# Side-chain changes in a nanobody against a bacterial NIPSNAP protein

The target is a bacterial NIPSNAP domain-containing protein. Its binding site is largely helical, with alanine and leucine side chains lying among polar and charged ones.

Target sequence: MIVDIRTYKFQPGKMQAWLKLYEDLAWPLQQKHLGECLGFYTTIEGALHQVVHIWRYESQADRETRRNALAQEPNWAKFLAETAKLDGFLSMENKLAKETPFFSAK

Starting nanobody sequence: EVQLVESGGGLVQPGRSLTLSCAASGFTFSSYVMGWYRQAPGKQRELVAAIYRTAKVYADSVKGRFTISRDNAKNSIYLQMNSLRPEDTALYYCAAIDVDKGGKVYWGQGTQVTVSS

Predicted starting complex, target first:
């Protein structure tokens, strides 16, 4: 089991537009193809204008297979192209991680 | 450095065809979404067509008339525009979208398409 922890930072005023675009085009496709979403959050204090979302996969090979299946969806290409038009990101990061021996999310 | 250069724009009569080309350099083509966007005077830029891997998407207003294609050997994308209409008049932009960098976008300078009698 591996976890992909993704942090996106947005220009002021762009995050809500992206969240709407994501909900409309991306969320249904990611639910269909990716692993389990463990959480999907916006920050409310500290570094604002950020989205953190967390996905669990069986392995790196499982993650690659699922991401490749997602990549075949025309509406995924549309989501990426509309996100590009919005031009709202400051940065995107991910961390691939393992759960510690003393914790497993259910 | 990522660079995108559009060509093939011009003045054409309604009902005619044009092919736009976008030559790309500075990146591996297959890991990017490639797209054509257009902006008419006084309007917001809009997506016309995009291609990612084998998936293609089109704006409703151009479906059946426009075809996006990619030649990985020439590191180029094309937009075949058939049955052109006056409302297709716009500045057309090529874009490359870095999927691995969360959608960082590189834009070309644009090529003008004018459809007029």
């Amino acid at each position: 089991m591996i976890v992909d922890i993704r942090t996106y930072k947005f220009q002021p005023g762009k995050m809500q537009a992206w969240l709407k675009l994501y909900e409309d085009l991306a969320w249904p496709l990611q639910q269909k193809h990716l692993g389990e979403c463990l959480g999907f959050y916006t920050t409310i204090e500290g570094a604002l204008h950020q989205v953190v979302h967390i996905w669990r996969y069986e392995s790196q090979a499982d993650r690659e297979t699922r991401r490749n299946a997602l990549a075949q969806e025309p509406n995924w290409a549309k989501f990426l192209a509309e996100t590009a038009k919005l031009d709202g990101f400051l940065s995107m990061e991910n961390k691939l991680a393992k759960e510690t021996p003393f914790f497993s999310a259910k | 450095e990522v660079q995108l250069v559009e060509s093939g724009g011009g003045l054409v009569q309604p009902g005619r065809s044009l092919t736009l080309s976008c030559a790309a350099s500075g990146f591996t083509f297959s890991s990017y979404v490639m797209g054509w966007y257009r902006q008419a005077p006084g309007k917001q830029r809009e997506l016309v067509a995009a291609i990612y891997r084998t998936a293609k998407v089109y704006a409703d207003s151009v479906k059946g008339r426009f075809t996006i294609s990619r030649d990985n050997a020439k590191n180029s994308i094309y937009l075949q525009m058939n049955s052109l209409r006056p409302e297709d008049t716009a500045l057309y932009y090529c874009a490359a979208i870095d999927v691995d960098k969360g959608g960082k976008v590189y834009w070309g300078q644009g090529t003008q398409v004018t459809v007029s009698s």

None of these binders was made or assayed, and all structures and binding effects are predictions. Residues are numbered sequentially along each chain, without an antibody numbering scheme.

At the start, the binder's CDR2 loop lays Tyr52 against target Ala71, Trp76 and Leu80, and hydrogen bonds to target Asn68 and Gln72. CDR1 also meets target Leu80, while the framework and CDR3 cover the region around target Ala81 and Ala84. Each variant is compared with the reference, meaning the best design so far.

## Gly102 to Leu

What does a leucine do in place of Gly102 in the binder's CDR3?

Prediction: Binding is reduced, and the starting design remains the reference. Glycine only grazes target Phe89 and Met92, whereas leucine packs against both and reaches target Tyr8. Added hydrophobic contact does not explain a loss, so the loop may need glycine's backbone freedom.

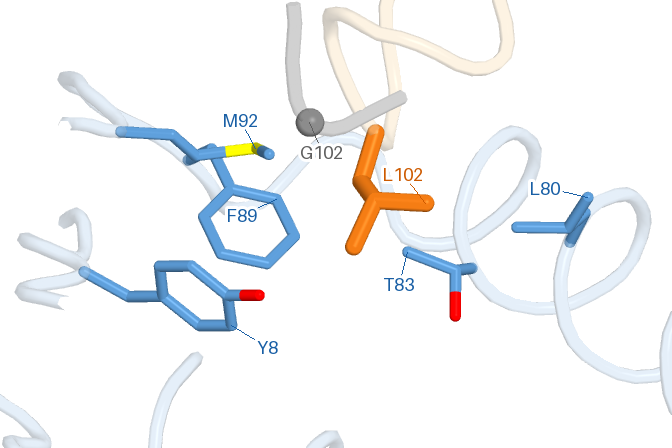
Gly102 to Leu, with the old residue gray, the new one orange and target residues, including Tyr8, Phe89 and Met92, blue. In every panel, a dashed line is a polar contact in that particular model; the discussion ignores those that don't recur across predictions.

## Tyr52 to Trp

How does the binder fare with tryptophan replacing Tyr52 in CDR2?

Prediction: The change is strongly deleterious. Tyrosine rests against target Ala71, Trp76 and Leu80, but the tryptophan variant cannot be placed reliably on the target. The larger ring may fit poorly in this design, though there are no dependable contacts to show it.

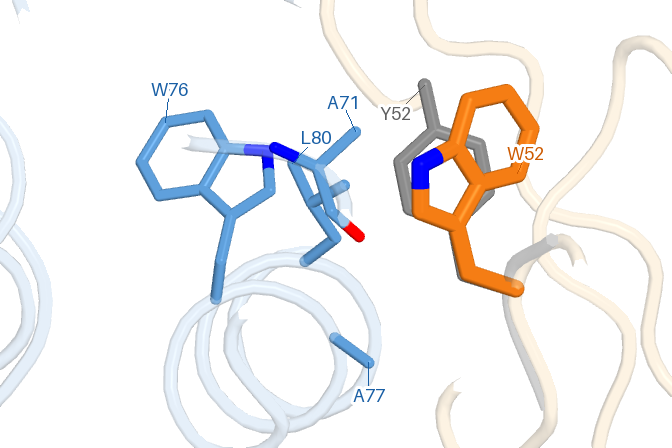
Tyr52 to Trp, laid onto the earlier design's pose beside target Ala71, Trp76, Ala77 and Leu80.

## Val57 to Gly

What follows when Val57 in CDR2 is cut back to glycine?

Prediction: Binding is improved, and this variant becomes the reference. Valine leans on target Lys78, while glycine merely brushes target Pro74. New contacts appear nearby: binder Ala50 and Tyr52 meet target Ala77, and binder Ala55 meets target Gln72. Removing the valine plausibly lets CDR2 settle closer to the helical surface.

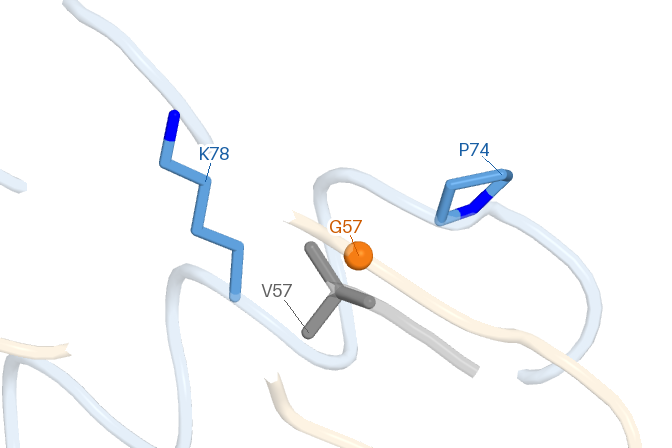
Val57 to Gly, with target Pro74 and Lys78.

## Ala59 to Val

Does it matter if Ala59 in CDR2 becomes valine?

Prediction: Binding is essentially unchanged, so alanine stays. Either residue makes only glancing contact with target Lys78, which suggests that the extra methyl groups have little to act on.

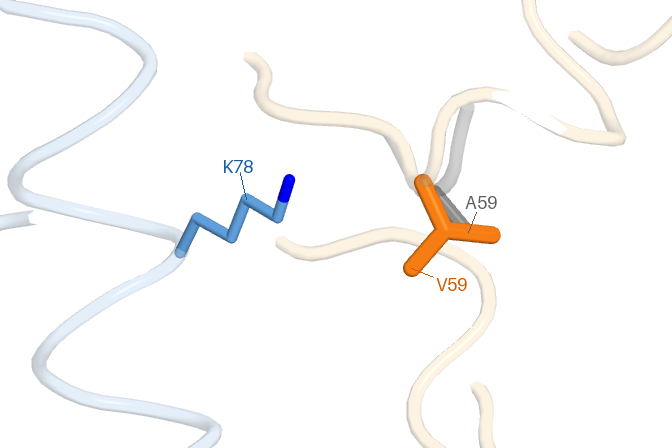
Ala59 to Val, near target Lys78.

## Gly57 to Ile

What is the effect of isoleucine in place of the binder's new Gly57?

Prediction: Binding is greatly reduced. With glycine, this position sits at the edge of target Pro74; with isoleucine, no trustworthy bound arrangement emerges. Taken with the valine result, this suggests that a branched hydrocarbon suits the position poorly in this setting.

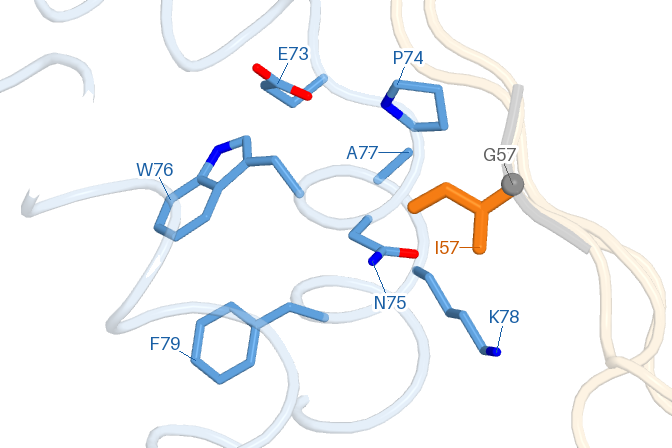
Gly57 to Ile, laid onto the earlier design's pose beside target residues Glu73 through Phe79.

## Val33 to Ile

How does the interface respond when Val33 in CDR1 grows into isoleucine?

Prediction: The change is deleterious. Both side chains contact target Leu80, but with isoleucine, binder Ala50 loses target Ala77 and binder Val99 loses target Leu80. The extra carbon may prop the neighboring surfaces apart.

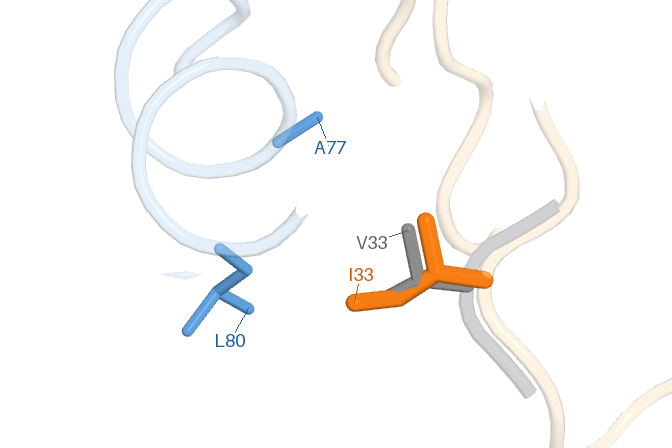
Val33 to Ile, with target Ala77 and Leu80.

## Gly57 to Asn

What happens with a polar asparagine in place of binder Gly57?

Prediction: Binding is reduced. Where glycine hardly reaches target Pro74, asparagine packs against target Pro74 and Lys78 and hydrogen bonds to the Pro74 backbone and to target Asn75. Meanwhile, the backbone of binder Tyr58 loses its hydrogen bond to target Lys78, and binder Ile97 leaves target Ala81. The new bonds may not repay the combined cost of this shift and of stripping water from the amide.

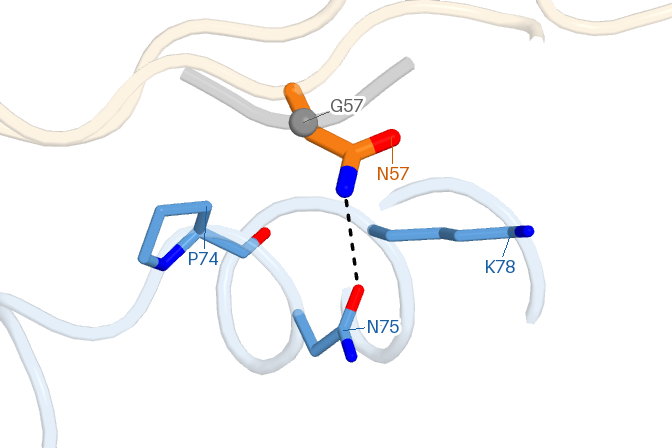
Gly57 to Asn, with target Pro74, Asn75 and Lys78.

## Val33 to Met

How does a longer, flexible methionine compare with Val33 in CDR1?

Prediction: Methionine is strongly deleterious. It keeps valine's contact with target Leu80, but binder Ala50 and Tyr52 both come away from target Ala77, and the binder's Tyr58 backbone no longer bonds to target Lys78. As with isoleucine, added bulk here seems to displace CDR2.

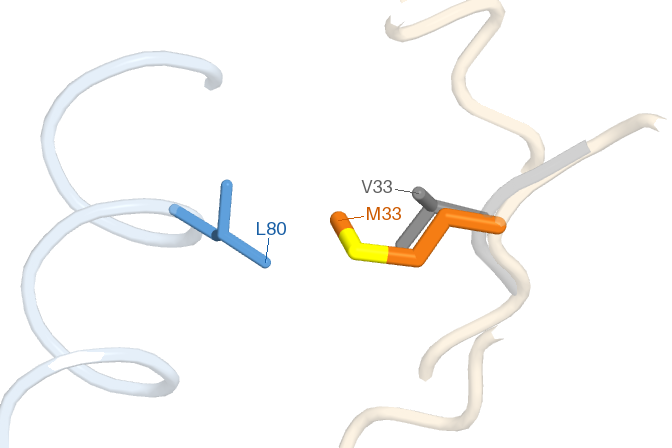
Val33 to Met beside target Leu80, with the old binder laid onto the new pose.

## Gly57 to Ala

What does a single methyl group do when binder Gly57 becomes alanine?

Prediction: The change is about neutral, and glycine is kept. Alanine turns a faint touch on target Pro74 into packing on both Pro74 and Lys78. That gain may offset the contacts lost by binder Ala50, Tyr58 and Val99 with target Ala77, Lys78 and Leu80, respectively.

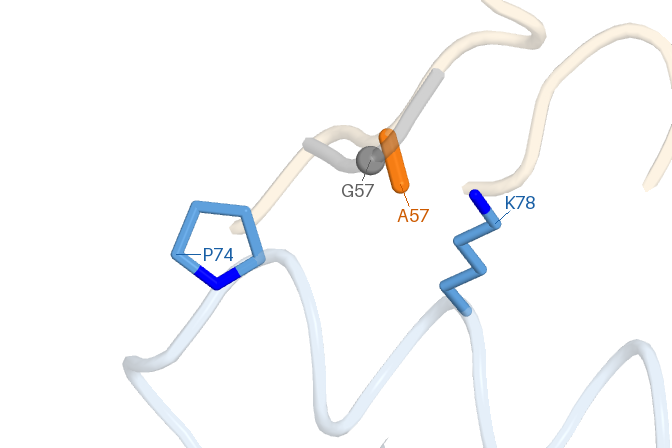
Gly57 to Ala, with target Pro74 and Lys78.

## Gly103 to Leu

What comes of replacing Gly103 in CDR3 with leucine?

Prediction: The change is beneficial, and the new reference carries both Gly57 and Leu103. Glycine scarcely meets target Ala84, whereas leucine lies across target Leu80, Thr83 and Ala84. Covering this largely nonpolar helix face probably outweighs the loss of contact between binder Val99 and target Leu80.

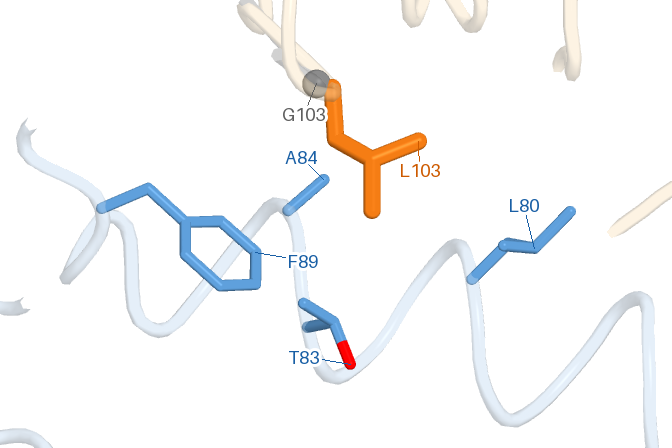
Gly103 to Leu, with target Leu80, Thr83, Ala84 and Phe89.

## Gly57 to Tyr

With Leu103 in the binder, how does tyrosine compare with Gly57?

Prediction: Binding is roughly unchanged, and the reference stands. Tyrosine trades glycine's light contacts with target Pro74 and Ala77 for packing on target Lys78. Binder Leu103 shifts from target Ala84 to Met92, binder Tyr52 leaves target Ala77, and the binder's Tyr58 backbone bond is lost. Size alone evidently does not decide what position 57 accepts.

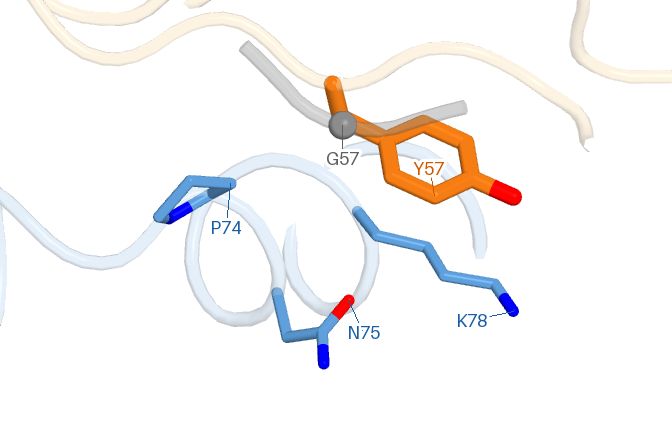
Gly57 to Tyr, with target Pro74, Asn75 and Lys78.

## Ala55 to Pro

What results when Ala55 in CDR2 becomes proline?

Prediction: Binding is reduced. Alanine contacts target Gln72, and proline extends this to target Glu73 and Pro74, so the contacts do not account for the decline. Proline restricts the backbone and lacks an amide hydrogen, either of which could disturb the loop.

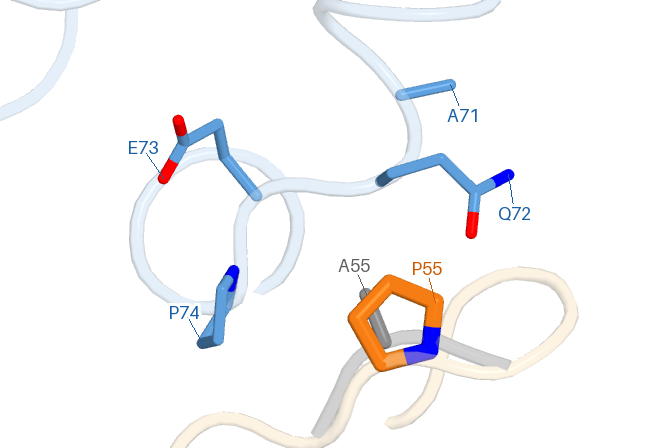
Ala55 to Pro, with target Ala71, Gln72, Glu73 and Pro74.

## Tyr52 to Trp, alongside Gly57 and Leu103

What does Tyr52 to Trp do in the binder's current form?

Prediction: This time it is about neutral, and tyrosine is retained. Tryptophan keeps the contacts with target Ala71, Ala77 and Leu80, though not Trp76. Because the same change is strongly deleterious in the starting design, its effect appears to depend on context. Whether binder Gly57, Leu103 or both make the difference is unresolved.

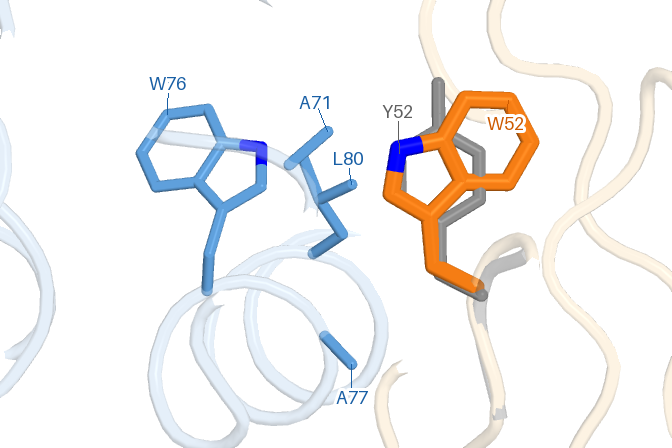
Tyr52 to Trp, with target Ala71, Trp76, Ala77 and Leu80.

## Gly57 to Thr

How does threonine, shaped like valine but polar, behave in place of binder Gly57?

Prediction: Binding is about unchanged, so glycine stays. Glycine skims target Pro74 and Ala77, while threonine packs on target Ala77 and Lys78, and the binder's Tyr58 backbone bond disappears again. Branching is therefore not always penalized. Either the hydroxyl or the presence of binder Leu103 might explain the contrast with valine and isoleucine.

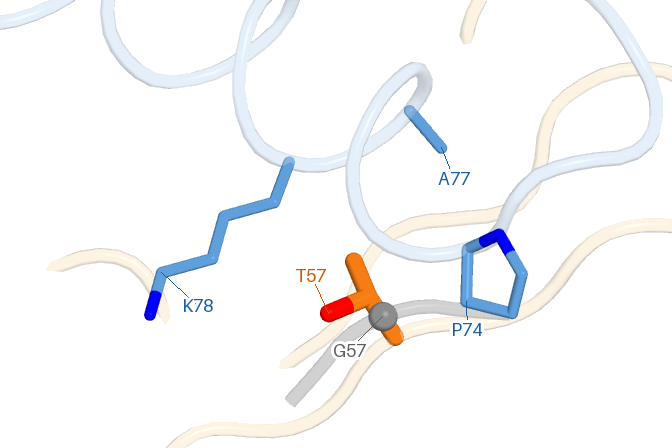
Gly57 to Thr, with target Pro74, Ala77 and Lys78.

## Tyr58 to Asn

What happens when Tyr58 in CDR2 exchanges its ring for asparagine's amide?

Prediction: The change is essentially neutral and is not carried forward. Both residues hydrogen bond to target Lys78 through their own backbone, which is probably why the side chain matters little.

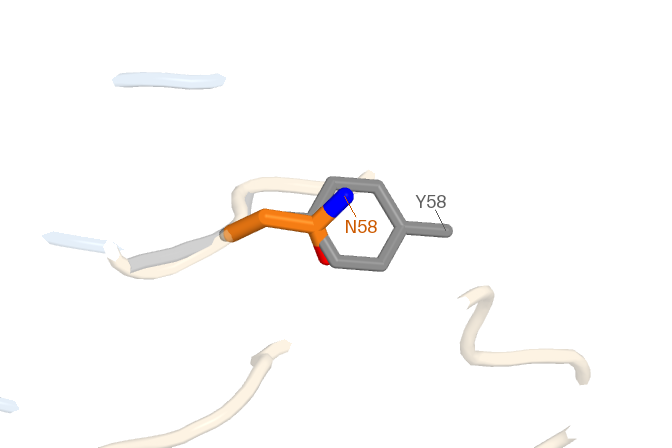
Tyr58 to Asn, with no target residue near enough to be drawn.

## Tyr52 to Asp

How does a small, charged aspartate compare with Tyr52 in CDR2?

Prediction: Binding is greatly reduced. Tyrosine spans target Ala71, Trp76, Ala77 and Leu80, while aspartate only just reaches the alanines and the leucine. Binder Val33 also loses target Leu80, and binder Arg53 loses target Ala71. A short carboxylate likely cannot cover this nonpolar patch and is costly to bury there.

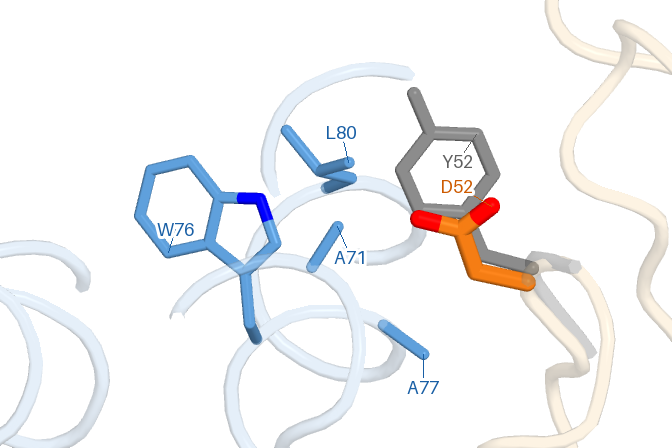
Tyr52 to Asp, with target Ala71, Trp76, Ala77 and Leu80.

## Val57 to Gly with Gly103 to Leu

The best design in the series carries these two changes, and its predicted binding is greatly improved over the start, with a confidently modelled interface.

Final nanobody sequence: EVQLVESGGGLVQPGRSLTLSCAASGFTFSSYVMGWYRQAPGKQRELVAAIYRTAKGYADSVKGRFTISRDNAKNSIYLQMNSLRPEDTALYYCAAIDVDKGLKVYWGQGTQVTVSS

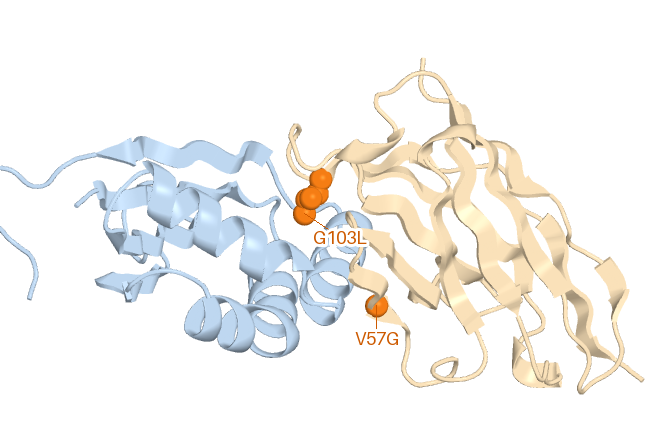
The final complex, with the target pale blue, the binder pale orange and side chains that differ from the start as orange spheres.

## What this target wants from a binder

The predictions favor nonpolar coverage of the target surface around Ala77, Leu80 and Ala84. On the binder, that means an aromatic ring at 52, with tyrosine the more dependable choice, a compact valine at 33 and leucine at 103. Nothing tried at 57 surpasses glycine, although alanine, tyrosine and threonine roughly match it where examined. Positions 58 and 59 each tolerate the one alternative tried.

Binder Tyr37, Leu47, Ile97 and Val105 add packing around target Ala81 and Ala84. Hydrogen bonds join binder Arg53 to target Asn68, binder Tyr37 to the target's Ala81 backbone, and the binder's Arg45 backbone to target Lys85. No variant probes these binder positions.

The predictions disfavor aspartate at binder position 52, larger side chains at 33, proline at 55, leucine at 102, and valine, isoleucine or asparagine at 57. Extra contacts at a changed residue are no guarantee of improvement, so each change is best judged by how the whole interface responds.